# Mutating a helical minibinder against MsrA

The target was peptide methionine sulfoxide reductase MsrA from Mycoplasmatota.

Target sequence: MQKEIFIAGGCFWGVERYFQKVKGVLDTKACYINGGFEGVKYKEVCEGSSHVEAVRVIYDNSKITEEDLWKLYLRIINPYSLNKQGNDRGVQYRIGLYSYDKDLLKKFSDLNEAFMKSEGKKNYIEIQKVEDVTLAEEYHQNYLLKNVNGYCHINLDDIPEEYQKQ

Starting binder sequence: DIFERIVDALVERYTLEEGDDILLEAYRIVSARAEETGDEDLDELVSEILFLRKIMKHRIAAEAQQ

Predicted complex (target, then binder):
Amino acid sequence: MQKEIFIAGGCFWGVERYFQKVKGVLDTKACYINGGFEGVKYKEVCEGSSHVEAVRVIYDNSKITEEDLWKLYLRIINPYSLNKQGNDRGVQYRIGLYSYDKDLLKKFSDLNEAFMKSEGKKNYIEIQKVEDVTLAEEYHQNYLLKNVNGYCHINLDDIPEEYQKQ
Amino acid sequence: DIFERIVDALVERYTLEEGDDILLEAYRIVSARAEETGDEDLDELVSEILFLRKIMKHRIAAEAQQ
């Protein structure tokens, strides 16, 4: 079954490339979300519009489950870093999973609650509905595919073999 | 990619940090002009300058980690 999730894990260049390498991921788009209006430009995001850099991921739930996506997500973010991932600092780099689907939000919320209980502390992972979406400018799309030697804060090879695209 | 090539050209002449300082000044100049004129093409140029700065910041971060 085809499903949609918005994933925020810092600079969306690395987040997009990471999930492009995951089995069952069918499409990715770099986006700005949840800043209070649509049609935002990169200039405005950089200047404090408060949109999140996120990646819209379309996946086949029969090939990669929400639990598997959660496990992969925890590998690429620091859940205890507020508004900073790697060397990228700003509210646009806050972390989270976002959806229009209440059942997905409930599932990820339950997963994060279990994680917080096992860790004995709260974290900064947002699990919220999507309120606005703007596709990022074309030069942001597929950045690390187009620029294979580009810097990435994520270890792009940190995907367990069972989740890698064949 | 034209943006990566522009950054490459800057760092042939300047250090990474000097190159980013040049782009910051370009951002300030073009932003002021865009605000003054309301020209949407200049707003797009501002976005592109900020994209160049992002590339430069990531290269600075990569060098600091070696």

All structures and outcomes described here were computed predictions, not measurements.

## 1. Positions 3 and 50

Mutating the binder from F to N at position 3 and L to P at position 50 decreased predicted affinity. Neither this variant nor the starting design could be placed reliably on the target, so contacts offered no explanation. Proline lacks a backbone amide hydrogen and may have disturbed helix 3, but its effect could not be separated from the loss of an aromatic ring in helix 1.

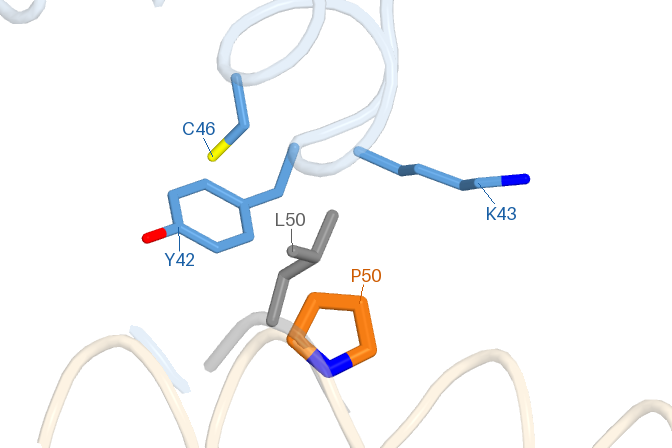
L to P at binder position 50, with the old side chain in gray, the new one in orange and target Y42, K43 and C46 in blue. The close-ups each come from a single predicted structure, whose polar contacts are dashed; the text counts only contacts that most of the models share.

## 2. Position 27

A variant with Y to M at position 27 ranked worse than the starting design. In helix 2, a flexible thioether replaced a ring with a hydrogen-bonding hydroxyl. The binding geometry remained uncertain, so the result could not be traced to a contact.

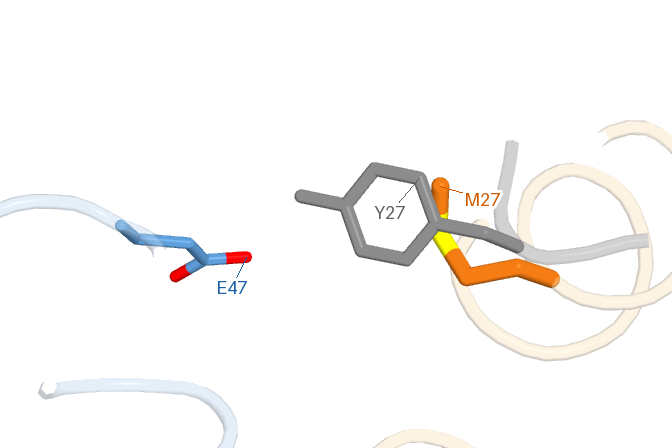
Y to M at binder position 27, shown with target E47.

## 3. Positions 3 and 47

Together, F to Y at position 3 and S to D at position 47 were expected to reduce affinity. They added a hydroxyl to helix 1 and a negative charge to helix 3. Without a dependable model of the complex, the cause stayed unknown.

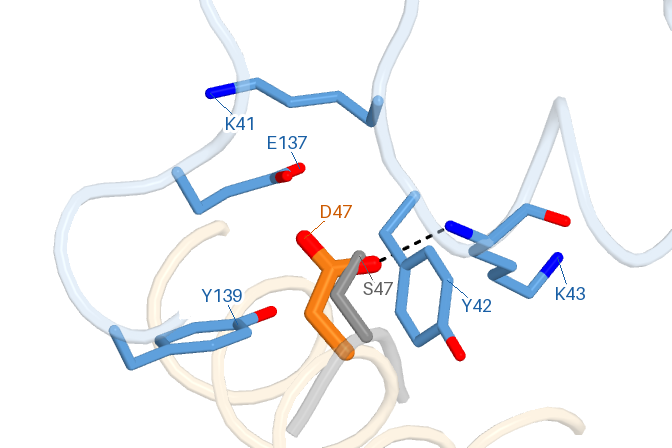
S to D at binder position 47, shown with target K41, Y42, K43, E137 and Y139.

## 4. Positions 55 and 58

The pairing of I to L at position 55 with H to E at position 58 was inferior by the score, and the starting design remained the best so far. Both mutations lay in helix 3, one altering hydrophobic branching and the other replacing an imidazole with a carboxylate. The binder's placement was again too uncertain to interpret.

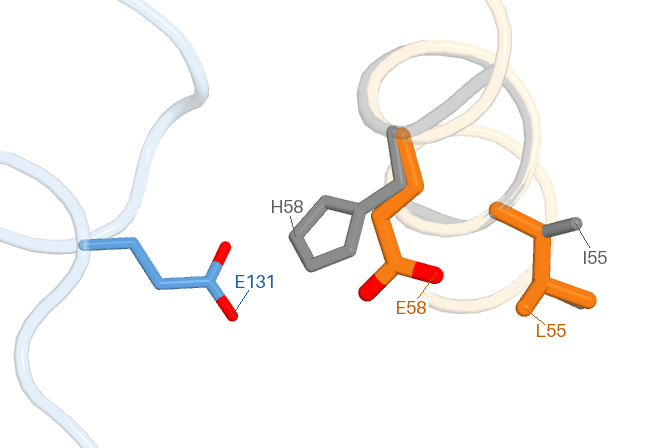
I to L at binder position 55 and H to E at position 58, shown with target E131 and the old binder superimposed on the new pose.

## 5. Position 61

With A to Y at position 61, predicted affinity increased greatly. The binder now adopted a well-defined position, in which Y61 of helix 3 lay against target loop residues N87 and Y151. Tyrosine reaches much farther than alanine, and its broad ring probably provided an anchor against these amide and aromatic side chains. The variant became the best design so far, and Y61 was carried forward.

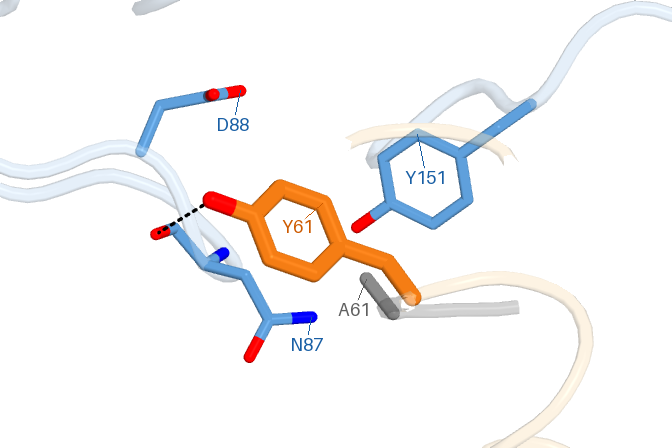
A to Y at binder position 61, shown with target N87, D88 and Y151.

## 6. Positions 15 and 61

Combining T to S at position 15 with Y to A at position 61 ranked far worse than the best design so far. Position 15, in a binder loop, made no lasting target contact with either side chain. Binder A61 still touched target N87 but did not reach Y151, and a new contact between binder I55 and target W13 did not compensate. Since variant 5 had isolated the benefit of tyrosine, its removal was the likely cause.

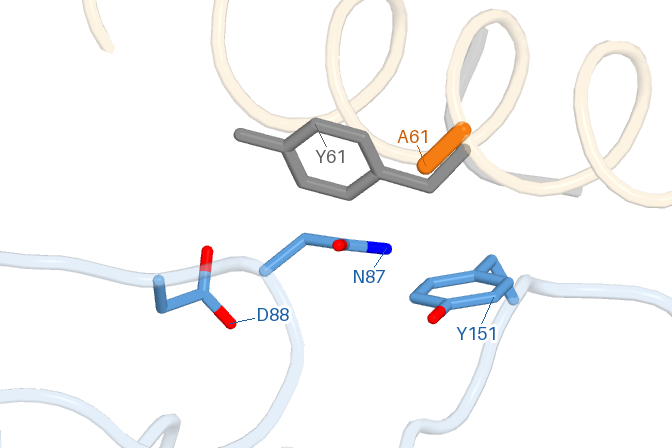
Y to A at binder position 61, shown with target N87, D88 and Y151.

## 7. Position 51

The mutation F to W at position 51 was predicted to destabilize the complex severely. Binder F51, in helix 3, had nestled among target W13, Y42, Y139, H140 and Y143. With tryptophan, no reliable binding arrangement emerged. This aromatic pocket apparently suited a phenyl ring but could not accommodate the larger indole.

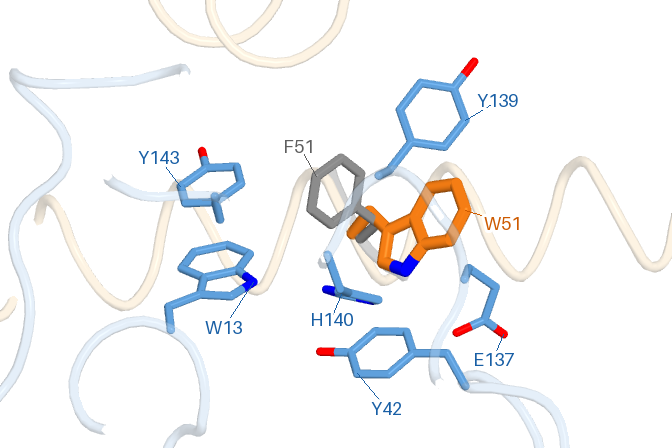
F to W at binder position 51, shown with target W13, Y42, E137, Y139, H140 and Y143.

## 8. Positions 58 and 65

Predicted affinity decreased sharply with H to W at position 58 and Q to F at position 65, both in helix 3. Binder H58 had rested against target C11, W13 and Y151 and hydrogen-bonded to D88, while binder Q65 had only grazed target Y151.

In the variant, the binder shifted: its W58 met target N83 and R89, its F65 met target Y124, and its E44 lost a salt bridge to target K41. Tryptophan may have been too bulky for the histidine site, although neither mutation was tested alone.

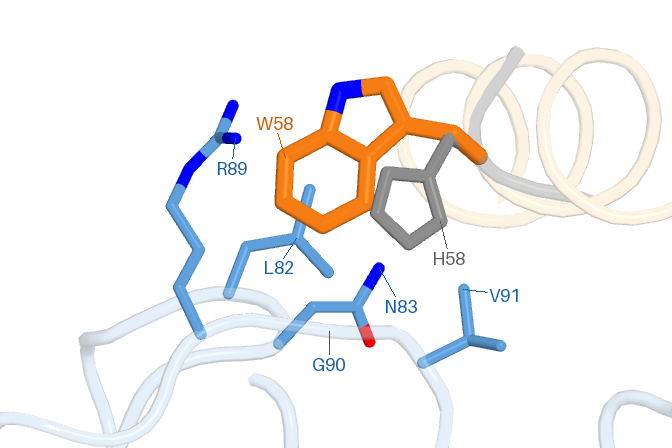
H to W at binder position 58, shown with target L82, N83, R89, G90 and V91 and the old binder superimposed on the new pose.

## 9. Position 47

A variant carrying S to E at position 47 was far inferior by the score. Binder S47, in helix 3, had hydrogen-bonded to the backbone of target K43. Glutamate bonded to the backbones of both target Y42 and K43 and lay against K41, Y42 and K43, while binder Y27 also gained contact with target K43.

However, the new carboxylate approached the negatively charged target E137. Binder E44 lost its salt bridge to target K41, and binder E48 and L50 lost contact with target Y139 and C46, respectively. Repulsion and these losses probably outweighed the local gains.

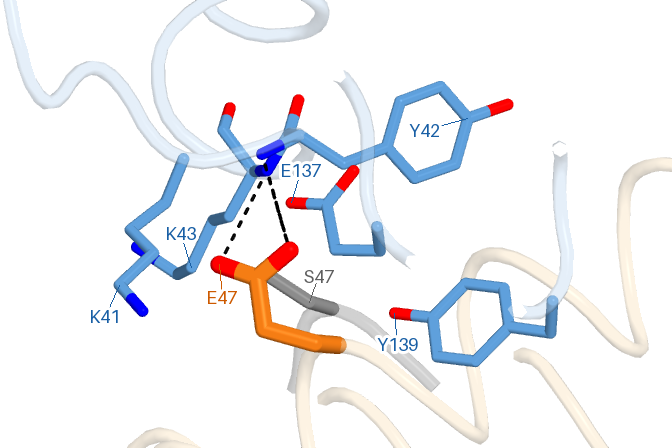
S to E at binder position 47, shown with target K41, Y42, K43, E137 and Y139.

## 10. Positions 44 and 61

Introducing E to R at position 44 and Y to H at position 61 was expected to reduce affinity greatly. Binder E44 had paired with target K41, and binder Y61 had leaned on target N87 and Y151, but the variant could not be placed with confidence. Arginine might have repelled the lysine, and histidine offered a smaller packing surface. Either or both could have been responsible.

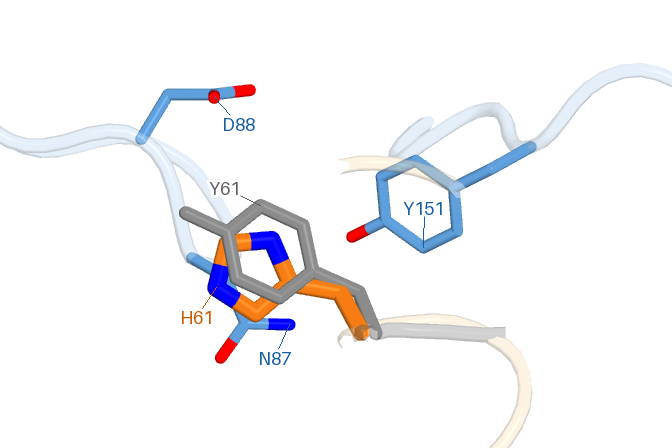
Y to H at binder position 61, shown with target N87, D88 and Y151 and the variant superimposed on the earlier design's pose.

## 11. Position 43

The mutation D to N at position 43 ranked worse. In helix 3, binder D43 had only brushed target K43, whereas asparagine made fuller contact with it. Removing a negative charge near this lysine plausibly cost more in electrostatic attraction than the added packing returned.

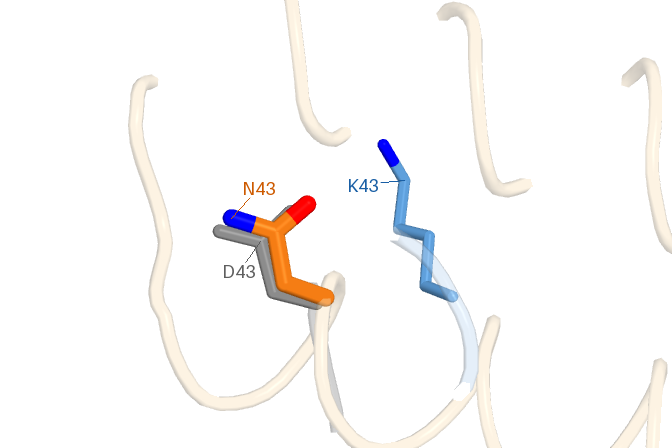
D to N at binder position 43, shown with target K43.

## 12. Positions 1 and 50

A large decrease in predicted affinity followed D to A at position 1 and L to K at position 50. Binder D1, at the start of the chain, had made only glancing contact with target N147, while binder L50 had fitted against target Y42, K43 and C46. The variant had no well-defined binding mode. Placing a positive charge in a packed site beside target K43 was a plausible cause, but it was not isolated.

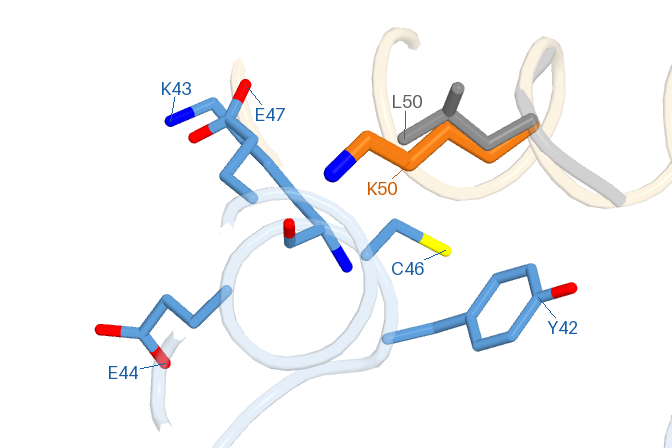
L to K at binder position 50, shown with target Y42, K43, E44, C46 and E47 and the variant superimposed on the earlier design's pose.

## 13. Position 27

Mutating Y to I at position 27 was predicted to destabilize the complex strongly. Binder Y27 had reached from helix 2 to hydrogen-bond with target E47, and with isoleucine the binder's position became uncertain. The shorter, nonpolar side chain could not supply that bond, which may explain the result.

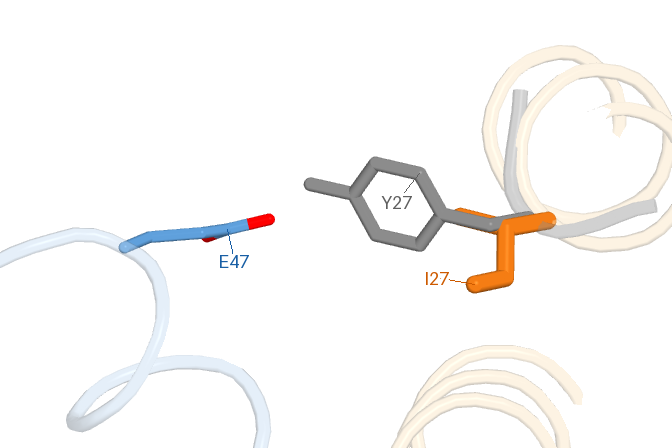
Y to I at binder position 27, shown with target E47.

## 14. Positions 11 and 47

The variant with V to A at position 11 and S to E at position 47 ranked far worse. Position 11, in helix 1, had no persistent target contact before or after. Binder E47 again bonded to the backbones of target Y42 and K43 while approaching E137, and binder Y27 again met target K43. Binder E44, E48 and L50 lost the same interactions as in variant 9, where glutamate alone had been enough for a large predicted loss.

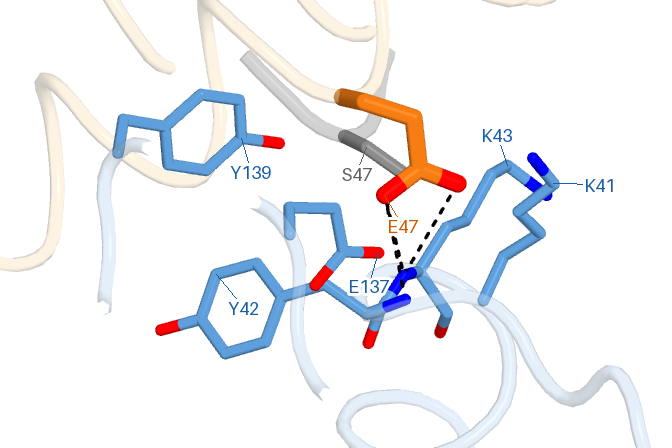
S to E at binder position 47, shown with target K41, Y42, K43, E137 and Y139.

## 15. Position 50

With L to F at position 50, predicted affinity decreased steeply. Leucine had sat against target Y42, K43 and C46, but phenylalanine gave no trustworthy model of the complex. Hydrophobicity alone therefore seemed insufficient, and the site probably depended on the size and branched shape of leucine.

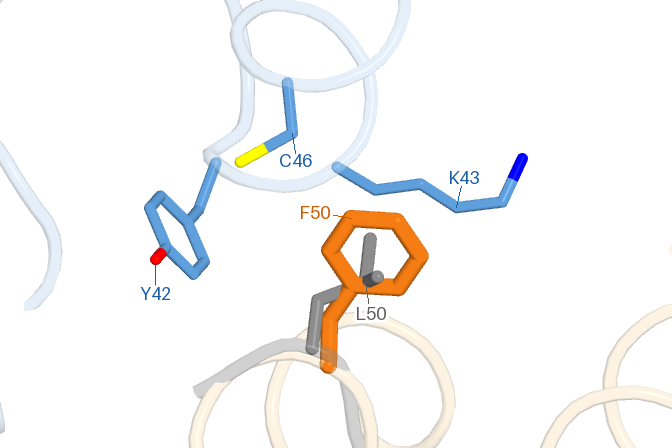
L to F at binder position 50, shown with target Y42, K43 and C46.

## 16. Positions 44 and 57

Together, E to D at position 44 and K to Q at position 57 were expected to enhance affinity, and both were kept. Binder D44 preserved the salt bridge to target K41, while position 57, also in helix 3, had no sustained target contact in either form. The contacts thus did not explain the gain. A shorter acid might have lost less freedom on binding, or removing a positive charge might have helped, but neither mutation could be credited alone.

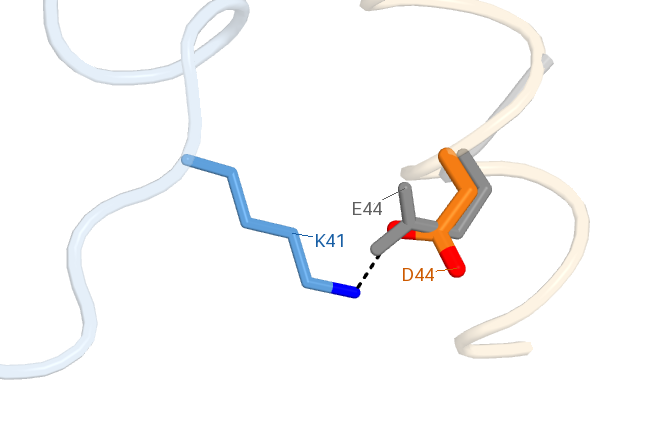
E to D at binder position 44, shown with target K41.

## The resulting design

Variant 16 was the best design overall and ranked far better than the start. It carried E to D at position 44, K to Q at position 57 and A to Y at position 61, and its interface was predicted with confidence.

Final binder sequence: DIFERIVDALVERYTLEEGDDILLEAYRIVSARAEETGDEDLDDLVSEILFLRKIMQHRIYAEAQQ

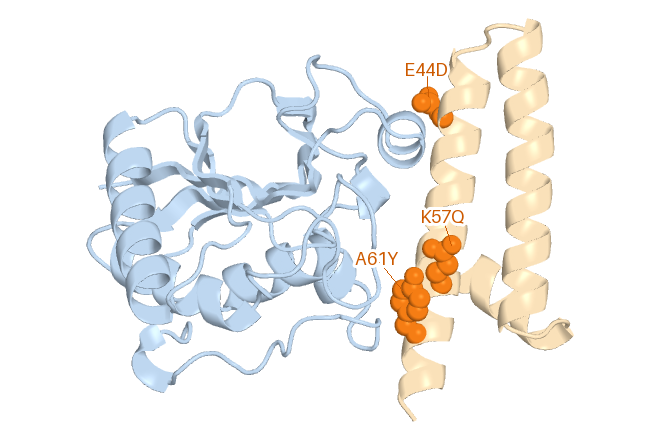
The whole final complex, with the target in pale blue, the binder in pale orange and the side chains that differ from the start as orange spheres.

## What the predictions favored

The predictions favored an interface carried mainly by binder helix 3. Tyrosine at position 61, against target N87 and Y151, gave the clearest gain. Phenylalanine suited position 51, within the target's aromatic pocket, and leucine suited position 50, against target Y42, K43 and C46. Histidine at position 58 combined packing with a hydrogen bond to target D88.

Around this core, the favored binder had acidic residues at positions 43 and 44 facing target K43 and K41, a small serine at position 47 bonding to the target backbone, and tyrosine at position 27 bonding to target E47. Binder K54 also formed a salt bridge with target D88 and a hydrogen bond with Y93, although it was never varied.

Single mutations argued against larger rings at binder positions 50 and 51, glutamate at 47, isoleucine at 27 and neutralizing the charge at 43. Paired mutations cautioned, less conclusively, against positive charge at 44 or 50, proline at 50 and replacing H58. Overall, the predictions favored side chains matched to their sites in size and charge over those that merely touched more of the target.